Mutating a minibinder against malonate decarboxylase gamma subunit

Our target was the gamma subunit of malonate decarboxylase from Actinomycetes.

Here is its sequence: MRPHGTASNRGRGHMGQDTATAAAKALRLLDSPELRHHPANGPQERRNPSTTAGAPLNIGLVDYLAEKAGEVIALTREIAPDAGPMPATRADLYEWSINATGDADQAQQAHREHLFEKQRLEHAVRLGETDEVCKQPCPGCGYWGLMWDSAARRARCTNRRCTTPEGLSTSWTLARLAAQKIERTEIWRRNAT

And here is the minibinder we started from: GLDELYELLKDEYPDEDDDFYDELYDFLEEEYGDDEEGMYELIKERLESFYNFYKNYYRRKHR

Modelled complex:
Amino acid sequence: MRPHGTASNRGRGHMGQDTATAAAKALRLLDSPELRHHPANGPQERRNPSTTAGAPLNIGLVDYLAEKAGEVIALTREIAPDAGPMPATRADLYEWSINATGDADQAQQAHREHLFEKQRLEHAVRLGETDEVCKQPCPGCGYWGLMWDSAARRARCTNRRCTTPEGLSTSWTLARLAAQKIERTEIWRRNAT
Amino acid sequence: GLDELYELLKDEYPDEDDDFYDELYDFLEEEYGDDEEGMYELIKERLESFYNFYKNYYRRKHR
Repeated sequence: MRPHGTASNRGRGHMGQDTATAAAKALRLLDSPELRHHPANGPQERRNPSTTAGAPLNIGLVDYLAEKAGEVIALTREIAPDAGPMPATRADLYEWSINATGDADQAQQAHREHLFEKQRLEHAVRLGETDEVCKQPCPGCGYWGLMWDSAARRARCTNRRCTTPEGLSTSWTLARLAAQKIERTEIWRRNAT
Repeated sequence: GLDELYELLKDEYPDEDDDFYDELYDFLEEEYGDDEEGMYELIKERLESFYNFYKNYYRRKHR
């Protein structure tokens, strides 16, 4: 006989908390000073510890972080218009949202959870977390054989029958794989309601 | 569900130790237990390929 998992978590909070924790962890890394600032003239960042704060802002990342925070805030306020003040730290927004929407109905909570899963995957793409994105079957053939090719910056399908018309292994960018998983989970969410 | 898939994998691929299967159960629950029952069906459709994927994942994790 086998007990259910190492810690038999009860209730829906544990499932939403796991996704929110992963999204928050990834967002915290993206919001770090090292990533928000480009190194001055490339490799100089490696040799000069006093100049990290002087590097120019990564505007694309800053815009991304503001957009993703805005998505969480907007959905939270839509579900719970009287939600309290949002936290100063972006990574804390997920927990704030869960707490503010605890009385939401099932469809609203499912919408919140899908947003968190979508953002978790988007963060993983930005961080280059290949394992987090490649934990899915190949979108082309369904085979569980995606392997990351770091030189090509693509996942390749190891199913020998899954080839391009030119006879090469089918391959996928990290962003394309994340989009496929986001779309699949949205379809399943709709079918569960 | 999860328990059915776990027992299927143990029954089909019985040649590992208890720690391997305990971690497999935790992996399935942590990665695919978020009310995404469709993922369990996708795993069942390509069971052998999933098992080989997991073995490679397990080996990388435990070096």

All the structures and outcomes that follow were predicted by computation, and none was measured in an experiment.

The first trial was D34->Y, in a loop of the binder, and it improved predicted binding. The starting design could not be placed on the target with any confidence, whereas this one had a pose, with the tyrosine against target M15 and T185. A large ring probably suited that surface better than a small, charged aspartate. This design became the incumbent, the best so far and the basis for the next mutation.

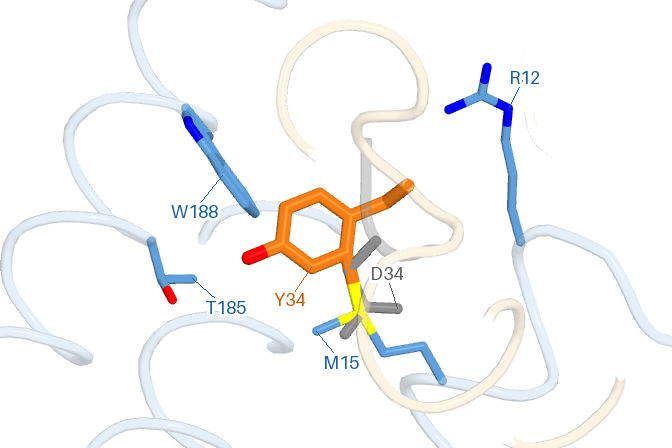
D34->Y near target M15, T185 and W188, with the old binder laid onto the new pose, the old side chain gray, the new one orange and target residues blue. In every panel, a dashed line is a polar contact in that particular model; some don't hold up in repeat predictions, and the text doesn't count them.

Trial 2, G38->A in the binder's third helix, gave a better predicted binder. Glycine had only grazed target W188, while alanine rested against it. The added methyl group may have filled a small gap, and alanine also tends to stabilize helices. The mutation was kept.

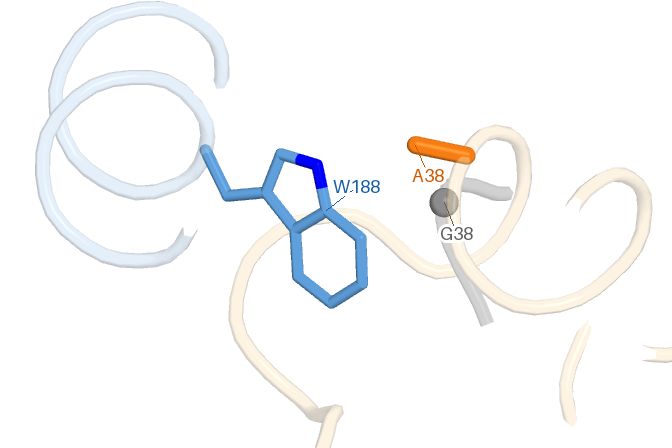
G38->A beside target W188.

In trial 3, S49->L in the fourth helix greatly reduced predicted binding. The serine had nestled against target Y143 and W144 and hydrogen-bonded to the backbone of W144. With leucine, no reliable pose emerged. Leucine is bulkier and has no hydroxyl, and either difference could matter so close to the target's backbone. Serine stayed.

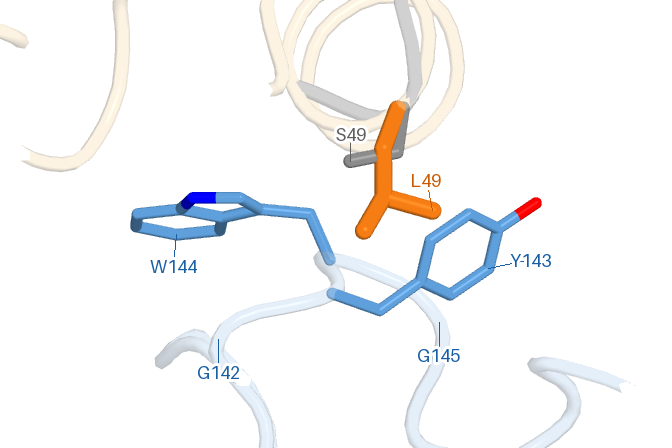
S49->L laid onto the earlier pose, near target G142, Y143, W144 and G145.

Trial 4 made R60->F, farther along that helix, and the result was a poorer predicted binder. Arginine had formed a salt bridge with target D131, which phenylalanine hardly reached. The lost charge pairing was the likely cost, and the incumbent stood.

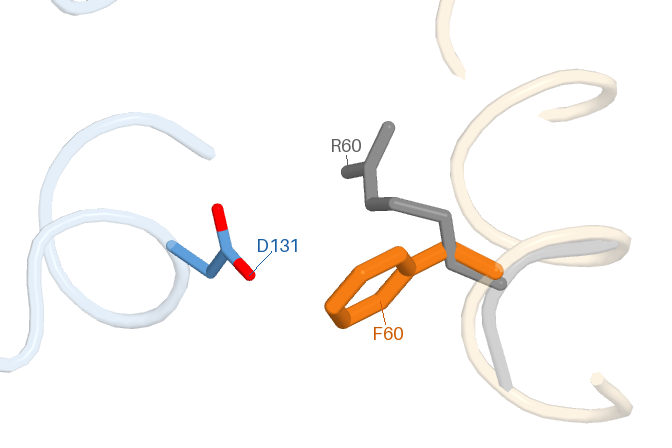
R60->F beside target D131.

Trial 5 combined E30->D, Y34->D and R46->S, and predicted binding was sharply reduced. In the binder's second helix, the shortened residue 30 stopped packing against target D18 but remained near its negative charge. Residue 34, an aspartate once more, gave up the tyrosine's contacts with target T185 and W188. Loop residue 46 lost its hydrogen bond to the backbone of target C141 and only skimmed the neighboring residues. The pose shifted too, so we cannot assign the damage to any one mutation. None was kept.

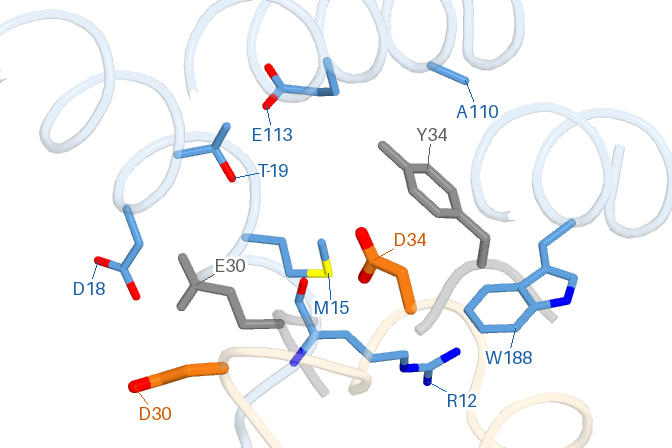
Y34->D and E30->D, with target residues including M15, D18, T19 and W188.

With F50->W in the fourth helix, trial 6 produced a much poorer predicted binder. Both rings lay against target W144, so that contact did not explain it. Some contacts appeared elsewhere, but binder Y32 lost its hydrogen bond to the backbone of target K135, and binder R46 came away from target Y143. Perhaps the larger ring disturbed the fit around it. The incumbent retained phenylalanine.

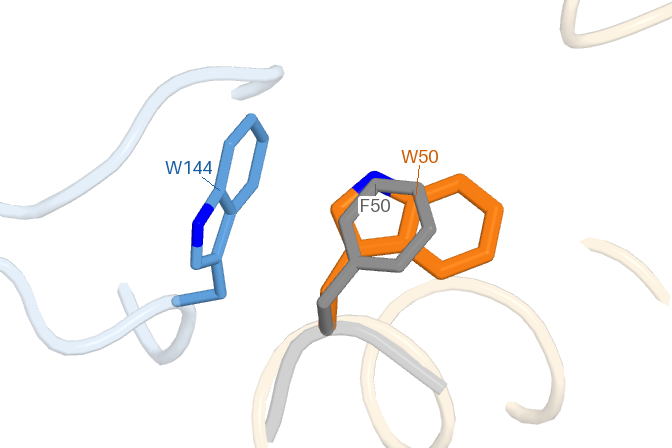
F50->W beside target W144.

Trial 7 was R46->N on its own, and predicted binding improved. Arginine had hydrogen-bonded to the backbone of target C141 and leaned on G142 and Y143. Asparagine bonded to the backbone of target G142 instead and stayed close against that residue. A compact, neutral amide may have fitted this target loop more comfortably, although the contacts showed no obvious gain, and binder Y25 lost touch with target R2. Asparagine was carried forward.

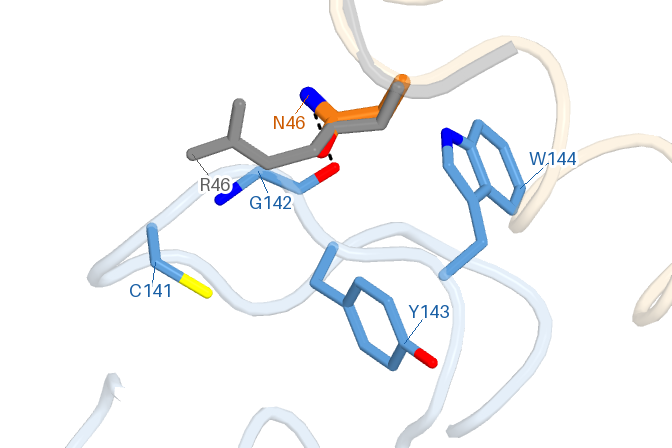
R46->N alongside target C141, G142, Y143 and W144.

In trial 8, E31->N in the second helix reduced predicted binding severely. The glutamate, despite sitting near the like charge of target E117, had made salt bridges with target R120, K135 and K181. The asparagine variant had no dependable pose and was dropped. A shorter, neutral side chain presumably could not hold that positive cluster.

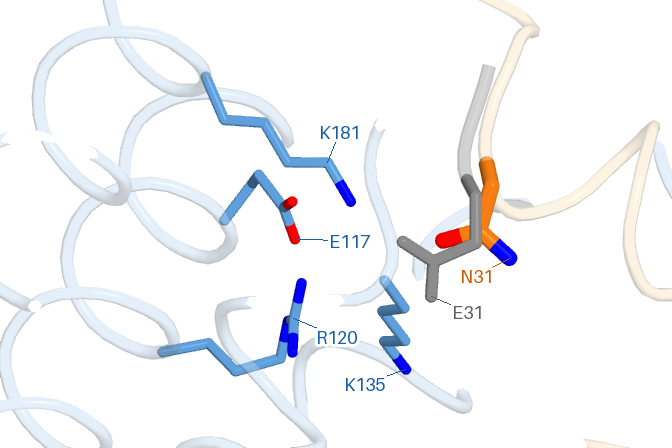
E31->N laid onto the earlier pose, among target E117, R120, K135 and K181.

Trial 9 brought together Y6->W, E7->W and N46->I, making a far poorer predicted binder. It could not be confidently positioned on the target. Binder residues 6 and 7, in the first helix, had made no lasting target contact, while residue 46 had supplied the hydrogen bond to target G142, which an isoleucine side chain cannot form. That makes residue 46 a reasonable suspect, but the tryptophans could also have upset the binder's fold. All three mutations were discarded.

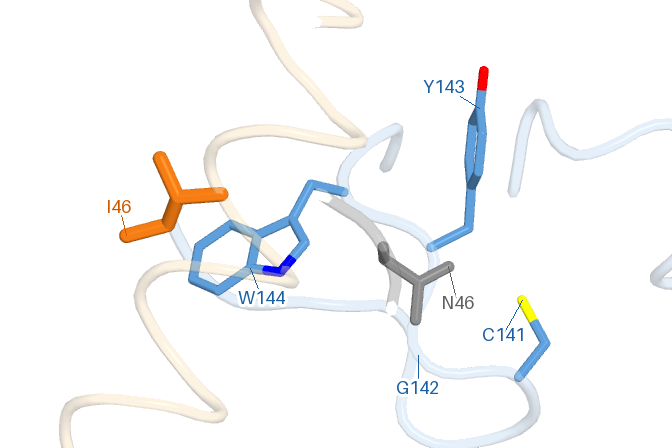
N46->I laid onto the earlier pose, alongside target C141, G142, Y143 and W144.

Trial 10 tested D3->N in the first helix, and predicted binding was reduced. Aspartate had merely brushed target H4, and asparagine made no consistent contact, so the local change explained little. Farther away, binder E30 lost its packing against target D18 and its hydrogen bonds to target T19, which suggests an indirect effect. Aspartate remained.

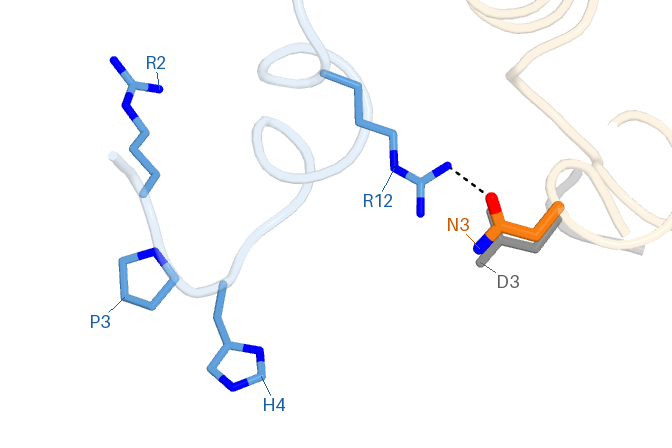
D3->N with target R2, P3, H4 and R12.

Y34->H, in trial 11, yielded a poorer predicted binder. In the incumbent, the tyrosine lay among target M15, H114, T185, W188 and R189 and hydrogen-bonded to the backbone of target E113. Histidine made only glancing contacts. Binder Y32 also parted from target K181, and binder L42 from target R184 and W188. The smaller, more polar ring apparently could not fill the site, and tyrosine stayed.

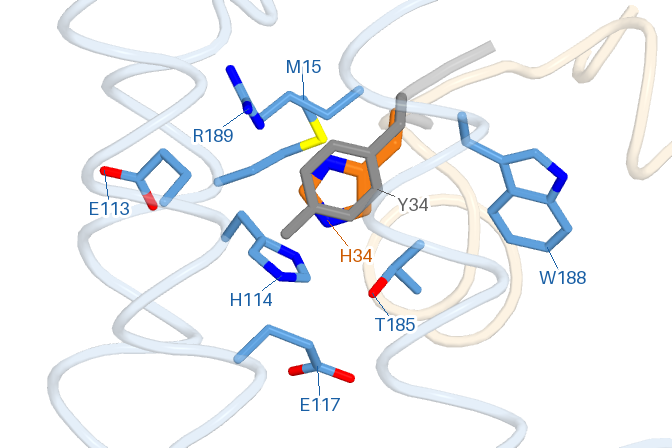
Y34->H among target M15, E113, H114, T185, W188 and R189.

Trial 12 was E31->D, and it greatly reduced predicted binding. Aspartate kept the salt bridges to target R120 and K135 and was still near target E117, but it no longer reached target K181. Binder F27 gained contact with target K135, while binder E30 lost its bonds to target T19 and binder L42 left target R184. Since the charge was the same, length seems to have mattered here as well. The incumbent kept its glutamate.

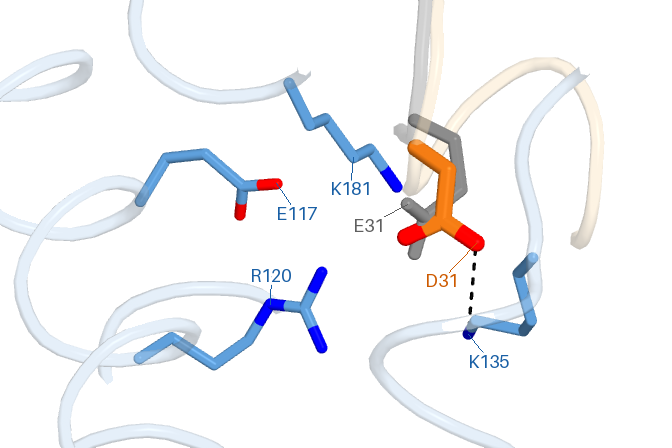
E31->D among target E117, R120, K135 and K181.

Trial 13 introduced Y6->F, M39->L and Y54->F, and together they improved predicted binding. In the third helix, leucine sat against target W188, as methionine had. Binder residues 6 and 54, in the first and fourth helices, had no persistent target contact before or after. Leucine's lower flexibility or better packing within the binder might have helped, but the contacts did not reveal a cause, and no mutation was tested alone. All three entered the incumbent.

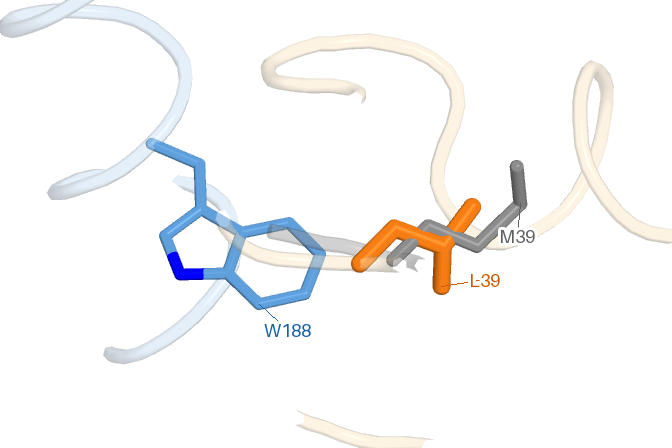
M39->L beside target W188.

In trial 14, D3->P, E31->I and E36->Q made a much poorer predicted binder. Proline removed the salt bridge that binder D3 by then formed with target R2. Isoleucine touched target W144 but gave up the salt bridges to target R120, K135 and K181. Residue 36, in the binder's third helix, had no regular contact either way. The pose moved, and although binder E30 now paired with target K135, binder Y32 lost its hold on target K135, W144 and K181. The earlier results at position 31 point to the loss of that glutamate, though the other mutations may have contributed. The incumbent stood.

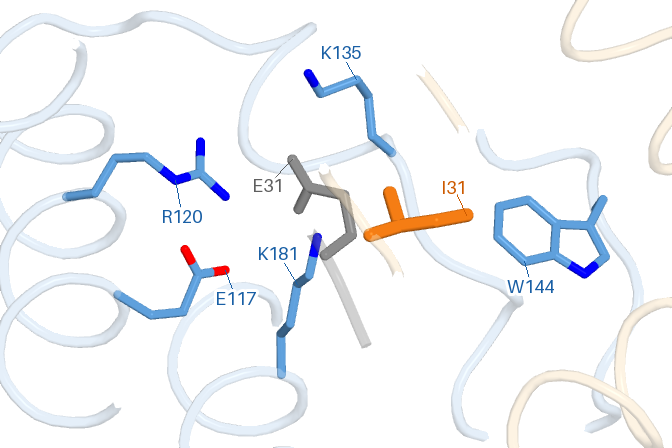
E31->I with target E117, R120, K135, W144 and K181.

Trial 15, S49->E, left predicted binding sharply reduced. Where serine had fitted against target Y143 and W144 and bonded to the W144 backbone, glutamate gave no trustworthy pose, and it was not kept. A hydrophobic replacement and a charged one had now fared alike, suggesting that the site depended on serine's small size, its hydroxyl, or both.

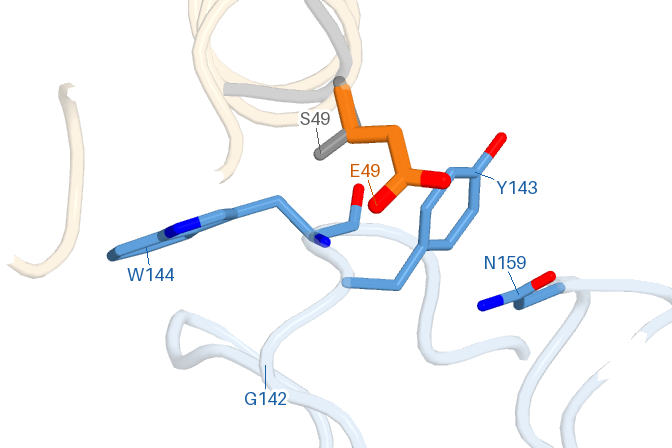
S49->E laid onto the earlier pose, near target G142, Y143, W144 and N159.

The best design overall was therefore the one from trial 13, a far better predicted binder than the start, with a confidently modelled interface. It carried Y6->F, D34->Y, G38->A, M39->L, R46->N and Y54->F.

Here is its sequence: GLDELFELLKDEYPDEDDDFYDELYDFLEEEYGYDEEALYELIKENLESFYNFFKNYYRRKHR

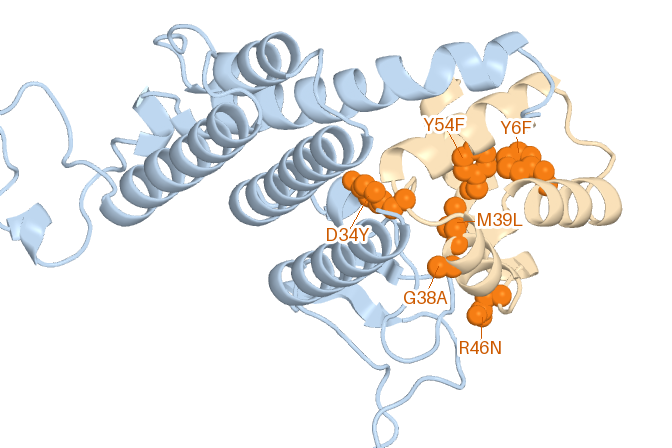
The whole final complex, with the target pale blue, the binder pale orange and the side chains that differ from the start as orange spheres.

So what did this target want from a binder? The predictions favored nonpolar and aromatic cover for its tryptophans. Target W188 was met by binder Y34, A38, L39 and L42, with tyrosine preferred to histidine or aspartate at 34, and alanine to glycine at 38. Target W144 was met by binder Y32, L42, I43, F50 and F53.

Around that core, the predictions favored polar side chains of a particular reach: glutamate at binder position 31 for target R120, K135 and K181, asparagine at 46 and serine at 49 for the target backbone at G142 and W144, and aspartate at 3 and arginine at 60 over the neutral replacements tried. They argued against shortening or neutralizing binder residue 31, shrinking the ring at 34, or adding bulk at 49 or 50.